Nanobody variants against a Hyphomicrobiales transcriptional regulator

The nanobody covers a surface near the N-terminus of its target, a transcriptional regulator protein from Hyphomicrobiales, where a short strand and neighbouring helices present aromatic and acidic side chains. All structures and effects on binding here are computed, not measured.

Target sequence: MALETTRFDIQNYIKTHEDQTGYLDAVLEDGDPALIAAAIGDIARARGASQFAKDSGLSRETIYKVFRPGGNPTLDTIAKAVKVLGLRLSLAPASNSTKGPI

Starting nanobody: QVQLQESGGGLVQPGSSLRLSCAASGFTGKFYYLHWVRQAPGKGPEWVSIINDKLGMINYATSVKGRFSISRDNPSKTLYLQMNSLRPEDSAVYYCARTRTPRFDLNNFDSYDYRGQGTQVTVSS

The two are predicted to dock like this:
């Protein structure tokens, strides 16, 4: 098998809670919904998909279906997922503001 | 229009250093991964290195770890690959590439969002 050396696996870079929330924050700054959905899925897998499902009240099937590139999670599903991370949904001014959402 | 343009290749002797550059323009979005990938004649593509500044991510293929260094200059939007202690097996066309996700499939080199046209590095006495 010739894929021998160099697969990057993001789960190895987001093992701590702080790494996971930092990753999600960076993706939210970009604003692409497909990246946001994928990032939540990556975090779910890094924490353990079964445990993430229990903590969020979502099924594993739902997590795999909607938190992937091209997924379209509902607002309710996103809110449940980010609550596991100790976060809540909020809105901030766009990045062209002098106070920037960061 | 997104463009990636590599430069800095050349013909050098073993043990030499080169620094490759990749000028990036036209990117939309603020979150992406930049890679160096190389392809020698008669071989499949080989992933070399990845960087994502937002994650503090830098990683290298084992064949180049300790000899090559990836970096990025944010003001100029330029990606670099510093290549030290070059060996004949490092001879290849070197490409910079962008992906929106961290996944990388060597068997599908065209799966990158964007790829430059490459710069030739030849290490030979």
């Amino acid at each position: 098998m010739a894929l021998e050396t160099t697969r990057f696996d993001i789960q190895n870079y987001i093992k701590t809670h702080e790494d996971q929330t930092g990753y999600l924050d960076a993706v939210l700054e970009d604003g692409d919904p497909a990246l946001i959905a994928a990032a939540i899925g990556d975090i779910a897998r890094a924490r353990g998909a079964s445990q993430f499902a229990k903590d969020s009240g979502l099924s594993r099937e739902t997590i795999y279906k909607v938190f992937r590139p091209g997924g379209n999670p509902t607002l309710d599903t996103i809110a449940k997922a980010v609550k596991v991370l100790g976060l809540r949904l909020s809105l901030a001014p766009a990045s062209n503001s002098t106070k920037g959402p960061i | 229009q997104v463009q990636l343009q590599e430069s800095g290749g050349g013909l050098v002797q073993p043990g030499s250093s080169l620094r490759l550059s990749c000028a990036a323009s036209g990117f939309t979005g603020k979150f992406y991964y930049l890679h160096w990938v190389r392809q020698a004649p008669g071989k499949g593509p080989e992933w070399v290195s990845i960087i994502n500044d937002k994650l503090g991510m830098i990683n290298y293929a084992t064949s180049v770890k300790g000899r090559f260094s990836i970096s990025r200059d944010n003001p100029s939007k330029t990606l670099y690959l510093q290549m030290n202690s070059l060996r004949p097996e490092d001879s290849a066309v070197y490409y910079c590439a962008r992906t929106r996700t961290p996944r990388f499939d060597l068997n599908n080199f065209d799966s990158y969002d964007y790829r430059g046209q490459g710069t030739q590095v030849t290490v030979s006495s």

Numbering is sequential along each chain, not by an antibody scheme. Residues belong to the binder unless marked as the target's. Each step mutates the parent, the best design so far, and is compared with it.

1. G29H and T101D change CDR1 and CDR3, where Gly29 grazes target Asp30 and Thr101 grazes target Pro69. The pair ranks far better and becomes the parent. Both new residues remain peripheral, but the pose shifts: Trp47 moves from target Thr6 to target Arg7, whose backbone now hydrogen-bonds with Asn59. This repositioning may underlie the gain, which cannot be assigned to either mutation.

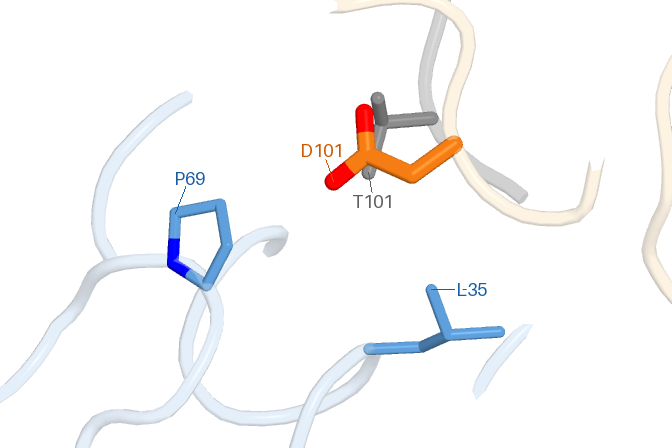
T101D near target Leu35 and Pro69, with the old side chain gray, the new one orange and target residues blue. Each close-up shows one of several predicted models, with close polar atoms joined by dashes; only those that persist from model to model count as bonds in the text.

2. I50R replaces a CDR2 isoleucine resting against target Phe8. The variant underperforms badly in silico. Arg50 still reaches the ring, but the binder shifts and loses hydrogen bonds to target Arg7 and Tyr13. A long, charged side chain probably fits this nonpolar contact poorly.

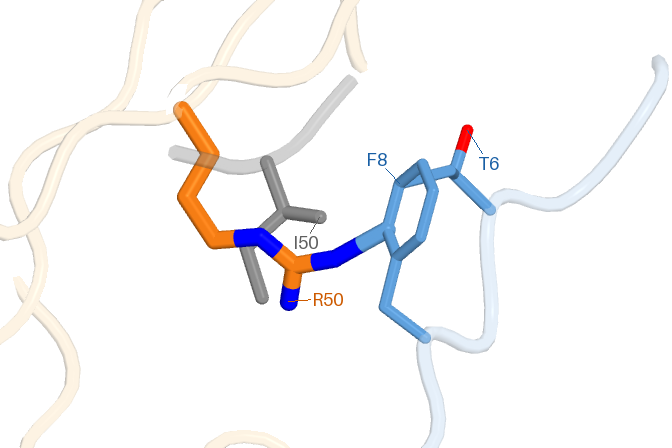
I50R with target Thr6 and Phe8.

3. K30H and M57E alter Lys30, which forms a salt bridge with target Glu29 and a backbone hydrogen bond to target Asp30, and Met57, which lies against target Phe8 and Tyr13. The result ranks far worse, and no reliable pose emerges. Removing a positive charge beside acids and placing a carboxylate against aromatic rings could both contribute.

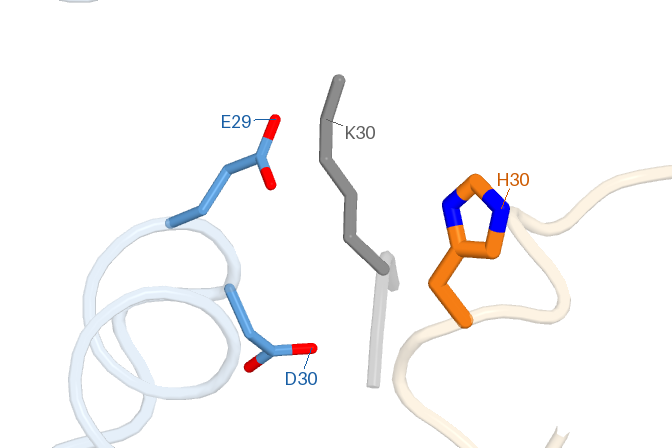
K30H laid onto the parent's pose, with target Glu29 and Asp30.

4. D101S and F104Y change Asp101, which brushes target Leu35 and Pro69, and Phe104, which has no stable contact. Together they rank worse. Tyr104 meets target Asp9, but the shifted pose loses Arg103's salt bridge to target Asp42 and Ile58's backbone hydrogen bond to target Tyr13. Those losses likely outweigh the added packing.

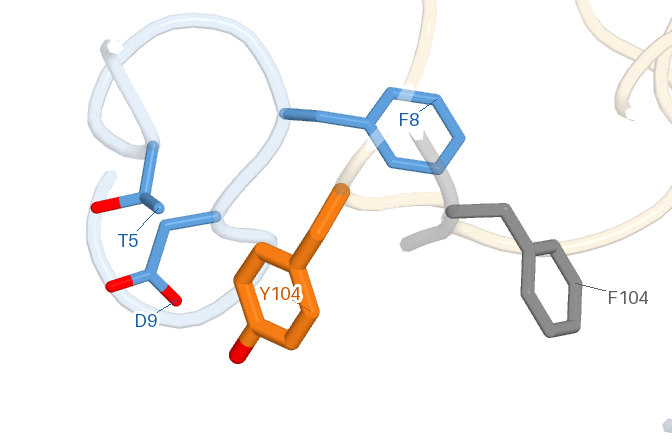
F104Y with target Thr5, Phe8 and Asp9, the parent laid onto the new pose.

5. P102W enlarges a CDR3 residue that touches only target Phe8. It outperforms the parent in silico and is carried forward. Trp102 spans target Phe8, Asp9 and Ile10 and hydrogen-bonds to target Asp42. The indole offers both a broad face and an NH donor, apparently enough to offset Asn59's lost bond to target Arg7.

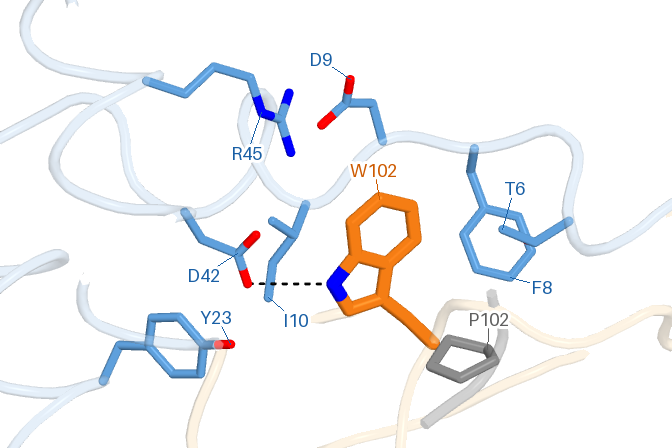
P102W among target residues including Phe8, Asp9, Ile10 and Asp42.

6. F104L and L106H replace Phe104, now grazing target Thr5, and Leu106, which leans on target Phe8. The ranking is essentially unchanged, so the parent stays. Leu104 has no lasting contact and His106 only skims the ring. In the shifted pose, Trp102 packs against target Asp42 and Arg103 bonds to the backbone of target Ala38, perhaps compensating.

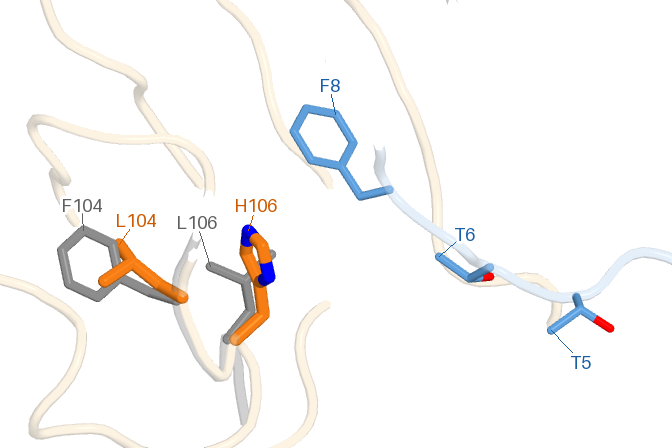
L106H and F104L with target Thr5, Thr6 and Phe8.

7. W102M exchanges the tryptophan that reaches target Phe8, Asp9, Ile10 and Asp42. This variant underperforms in silico. Met102 keeps only target Phe8, as proline did. Methionine cannot donate a side-chain hydrogen bond, which suggests that hydrophobic bulk alone is insufficient here.

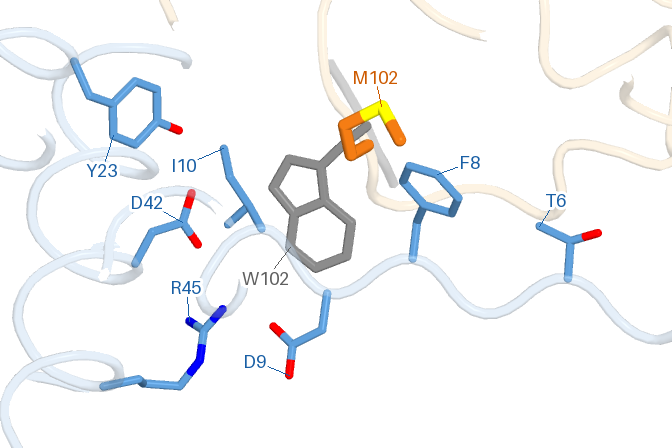
W102M among target residues including Phe8, Ile10 and Asp42.

8. D105Q neutralizes a CDR3 aspartate lying near the like charge of target Glu4. It ranks level with the parent and is not kept. Gln105 lightly touches target Leu3 and Thr5. The repulsion probably costs little at this edge of the interface.

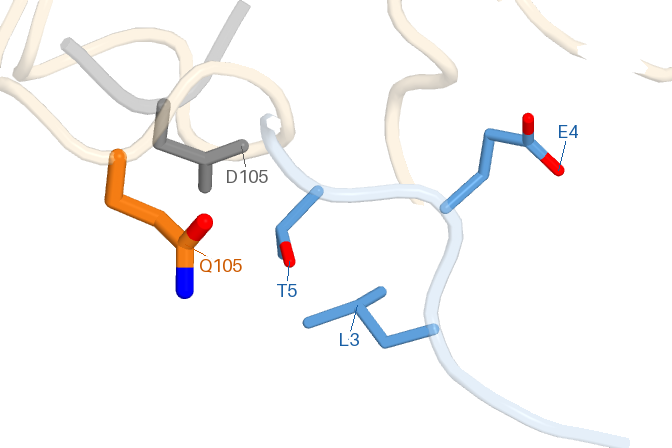
D105Q with target Leu3, Glu4 and Thr5.

9. R103S shortens an arginine that pairs with target Asp42 and contacts target Pro69, while sitting near the positive target Arg45. The mutation ranks worse. Ser103 makes no persistent contact, so the lost interactions seem to matter more than any relief from repulsion.

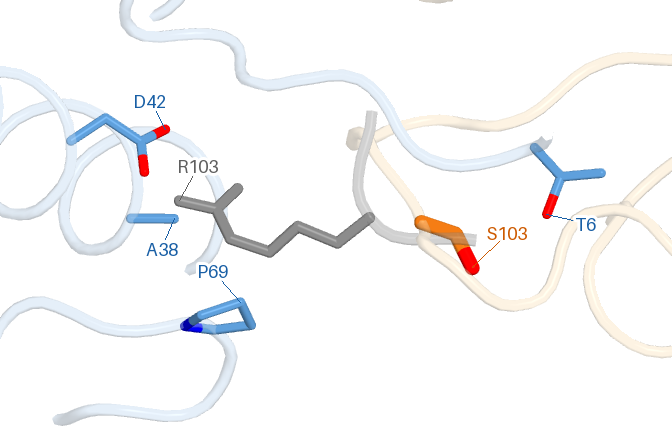
R103S with target Thr6, Ala38, Asp42 and Pro69.

10. F31I and L106I change Phe31, seated against target Tyr23, Ala26, Val27 and Asp30, and Leu106, against target Phe8. In silico, the pair underperforms by a wide margin. Ile31 loses target Ala26, while Ile106 leaves target Phe8 and merely brushes target Thr5. Both remain hydrophobic, so shape is the likely problem at one or both sites.

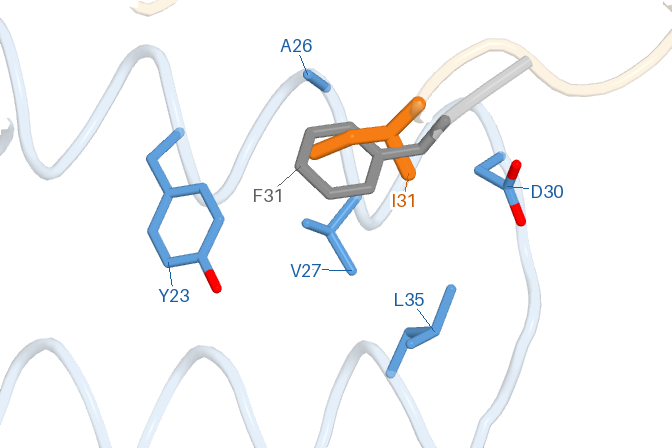
F31I with target Tyr23, Ala26, Val27, Asp30 and Leu35.

11. M57I and D101T replace Met57, against target Tyr13, and Asp101, at the fringe of target Leu35 and Pro69. The combination ranks worse. Ile57 preserves its contact, but Arg103's salt bridge to target Asp42 disappears, as in step 4. Both steps remove Asp101, hinting that it helps position CDR3, though neither isolates it.

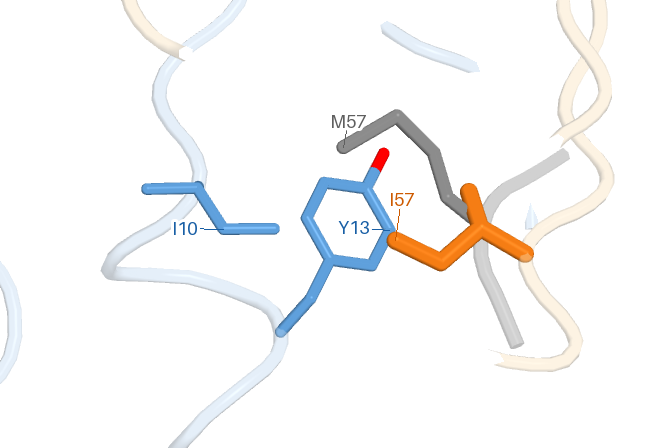
M57I with target Ile10 and Tyr13.

12. F31L and R103Y substitute the CDR1 ring lying along the target helix and the arginine paired with target Asp42. This design ranks far worse. Leu31 loses target Tyr23 and the backbone hydrogen bond to target Asp30. Tyr103 bonds to target Asp42, but Trp102 no longer does. Reduced helix coverage echoes step 10, although either mutation could be responsible.

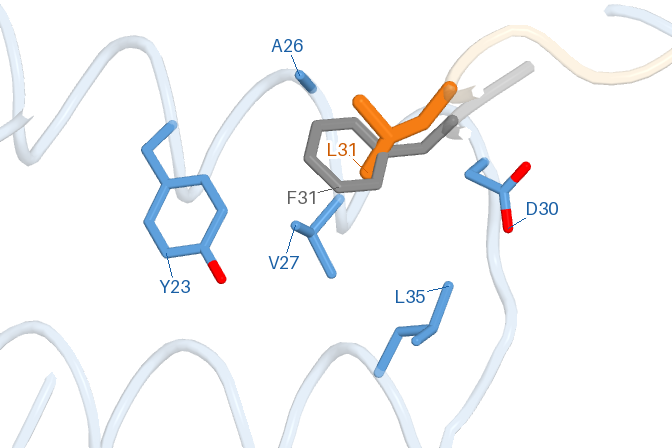
F31L with target Tyr23, Ala26, Val27, Asp30 and Leu35.

13. F104P changes a residue that only skims target Thr5. It underperforms the parent in silico. Pro104 grazes target Arg7 and the pose moves: Trp102 gains a bond to the backbone of target Phe8 but leaves target Ile10, and both Trp102 and Arg103 lose their bonds to target Asp42. Proline's constrained backbone probably reshapes the loop.

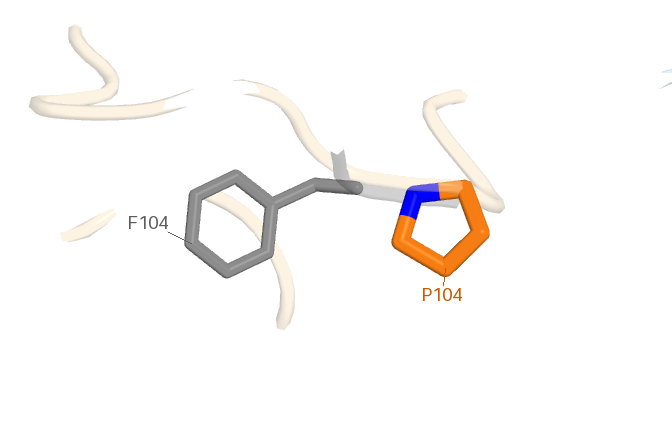
F104P, the parent laid onto the new pose, with no target residue close enough to draw.

14. D101R reverses the charge of a residue in light contact with target Leu35 and Pro69. The variant ranks far worse and cannot be placed reliably on the target. There are no contacts to interpret, but another arginine among Arg100 and Arg103 might disrupt CDR3 through bulk or repulsion.

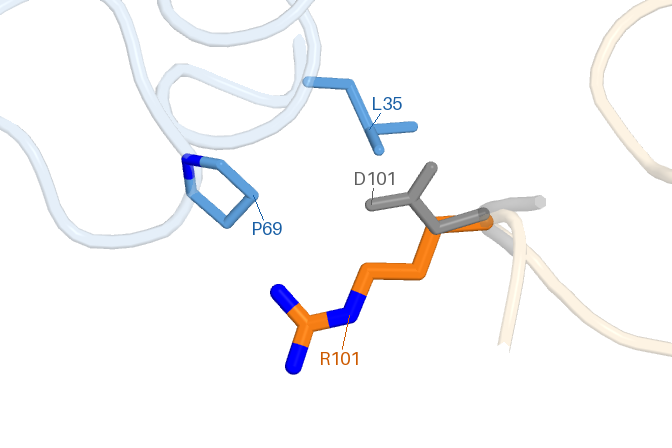
D101R laid onto the parent's pose, with target Leu35 and Pro69.

15. M57I and W102S replace the methionine on target Tyr13 and the tryptophan contacting target Phe8, Asp9, Ile10 and Asp42. The pair outperforms the parent in silico and succeeds it. Ile57 stays on target Tyr13. Ser102 retains the hydrogen bond to target Asp42 and packing with target Ile10, adding a backbone-to-backbone bond with the latter. Tyr33 reaches target Phe8, and Arg103 trades its salt bridge and target Pro69 contact for packing against target Asp9 and Arg45. A smaller donor may let the backbones approach, though serine is not tested alone.

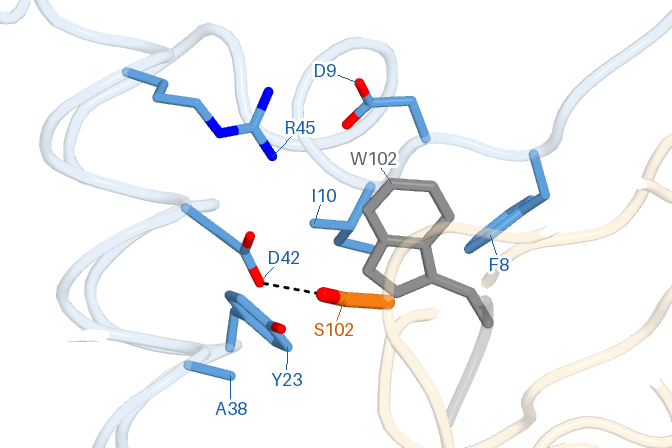
W102S among target residues including Phe8, Ile10, Asp42 and Arg45.

16. Y33F removes the hydroxyl from a CDR1 ring touching target Phe8. The ranking hardly moves, and the parent is retained. Phe33 contacts target Phe8 and Ile10, while Thr62 gains a hydrogen bond to target Glu4. The hydroxyl appears dispensable.

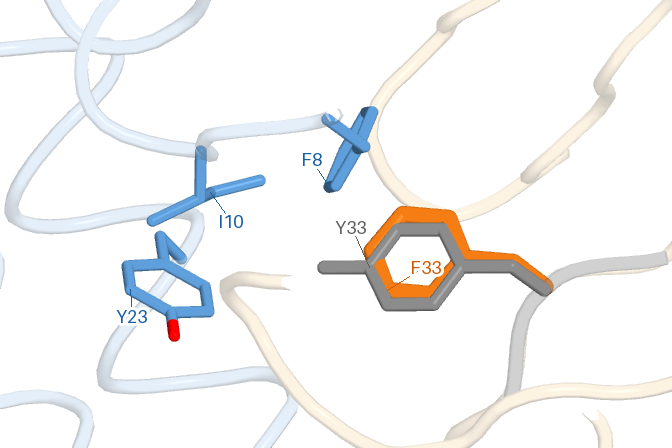
Y33F with target Phe8, Ile10 and Tyr23.

17. D53T changes a CDR2 residue without a stable target contact. Variant and parent rank about equally, so Asp53 stays. Thr53 does not engage the target either, which probably explains the indifference.

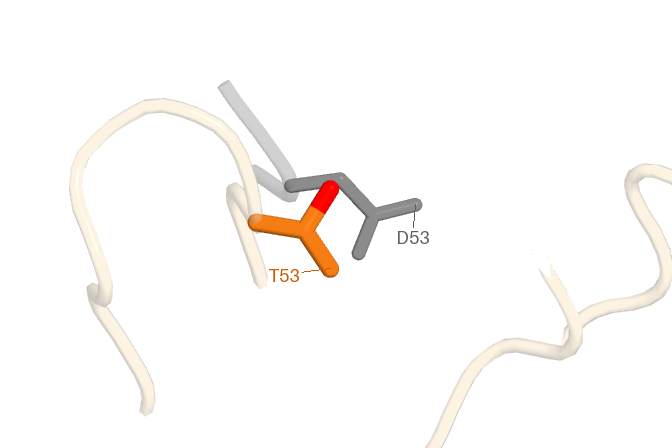
D53T, with no target residue close enough to draw.

The best design comes from step 15 and carries G29H, M57I, T101D and P102S relative to the start. It ranks far better than the start and has a confidently predicted interface.

Final sequence: QVQLQESGGGLVQPGSSLRLSCAASGFTHKFYYLHWVRQAPGKGPEWVSIINDKLGIINYATSVKGRFSISRDNPSKTLYLQMNSLRPEDSAVYYCARTRDSRFDLNNFDSYDYRGQGTQVTVSS

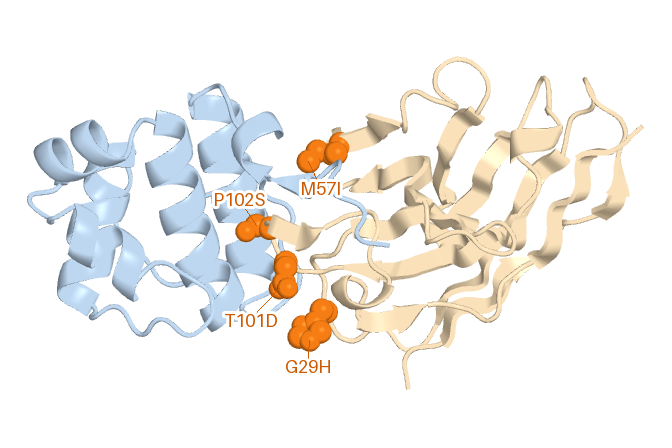
The final complex, with the target pale blue, the binder pale orange and side chains that differ from the start as orange spheres.

The predictions favor a binder that runs CDR3 along the target's strand. Ser102, Phe104 and Leu106 pair their backbones with target Ile10, Phe8 and Thr6, respectively. Position 102 does best with a side chain, large or small, that touches target Ile10 and donates a hydrogen bond to target Asp42. Asp101 and Arg103 are preferred beside it, although the arginine's salt bridge is absent from the best design.

The target's aromatic residues are met by nonpolar surfaces: Phe31 and Leu55 on target Tyr23, Ile50, Leu106 and a ring at 33 on target Phe8, and isoleucine or methionine at 57 on target Tyr13. Positive charges complement the acidic patch, with Lys54 on target Glu29, Arg100 on target Asp30 and Asp32, and Lys30 alongside.

The predictions disfavor arginine at 50 or 101, methionine at 102, serine at 103 and proline at 104. Paired mutations also caution against aliphatic residues at 31, and against histidine at 30 with glutamate at 57. The substitutions tried at 33, 53 and 105 make little difference.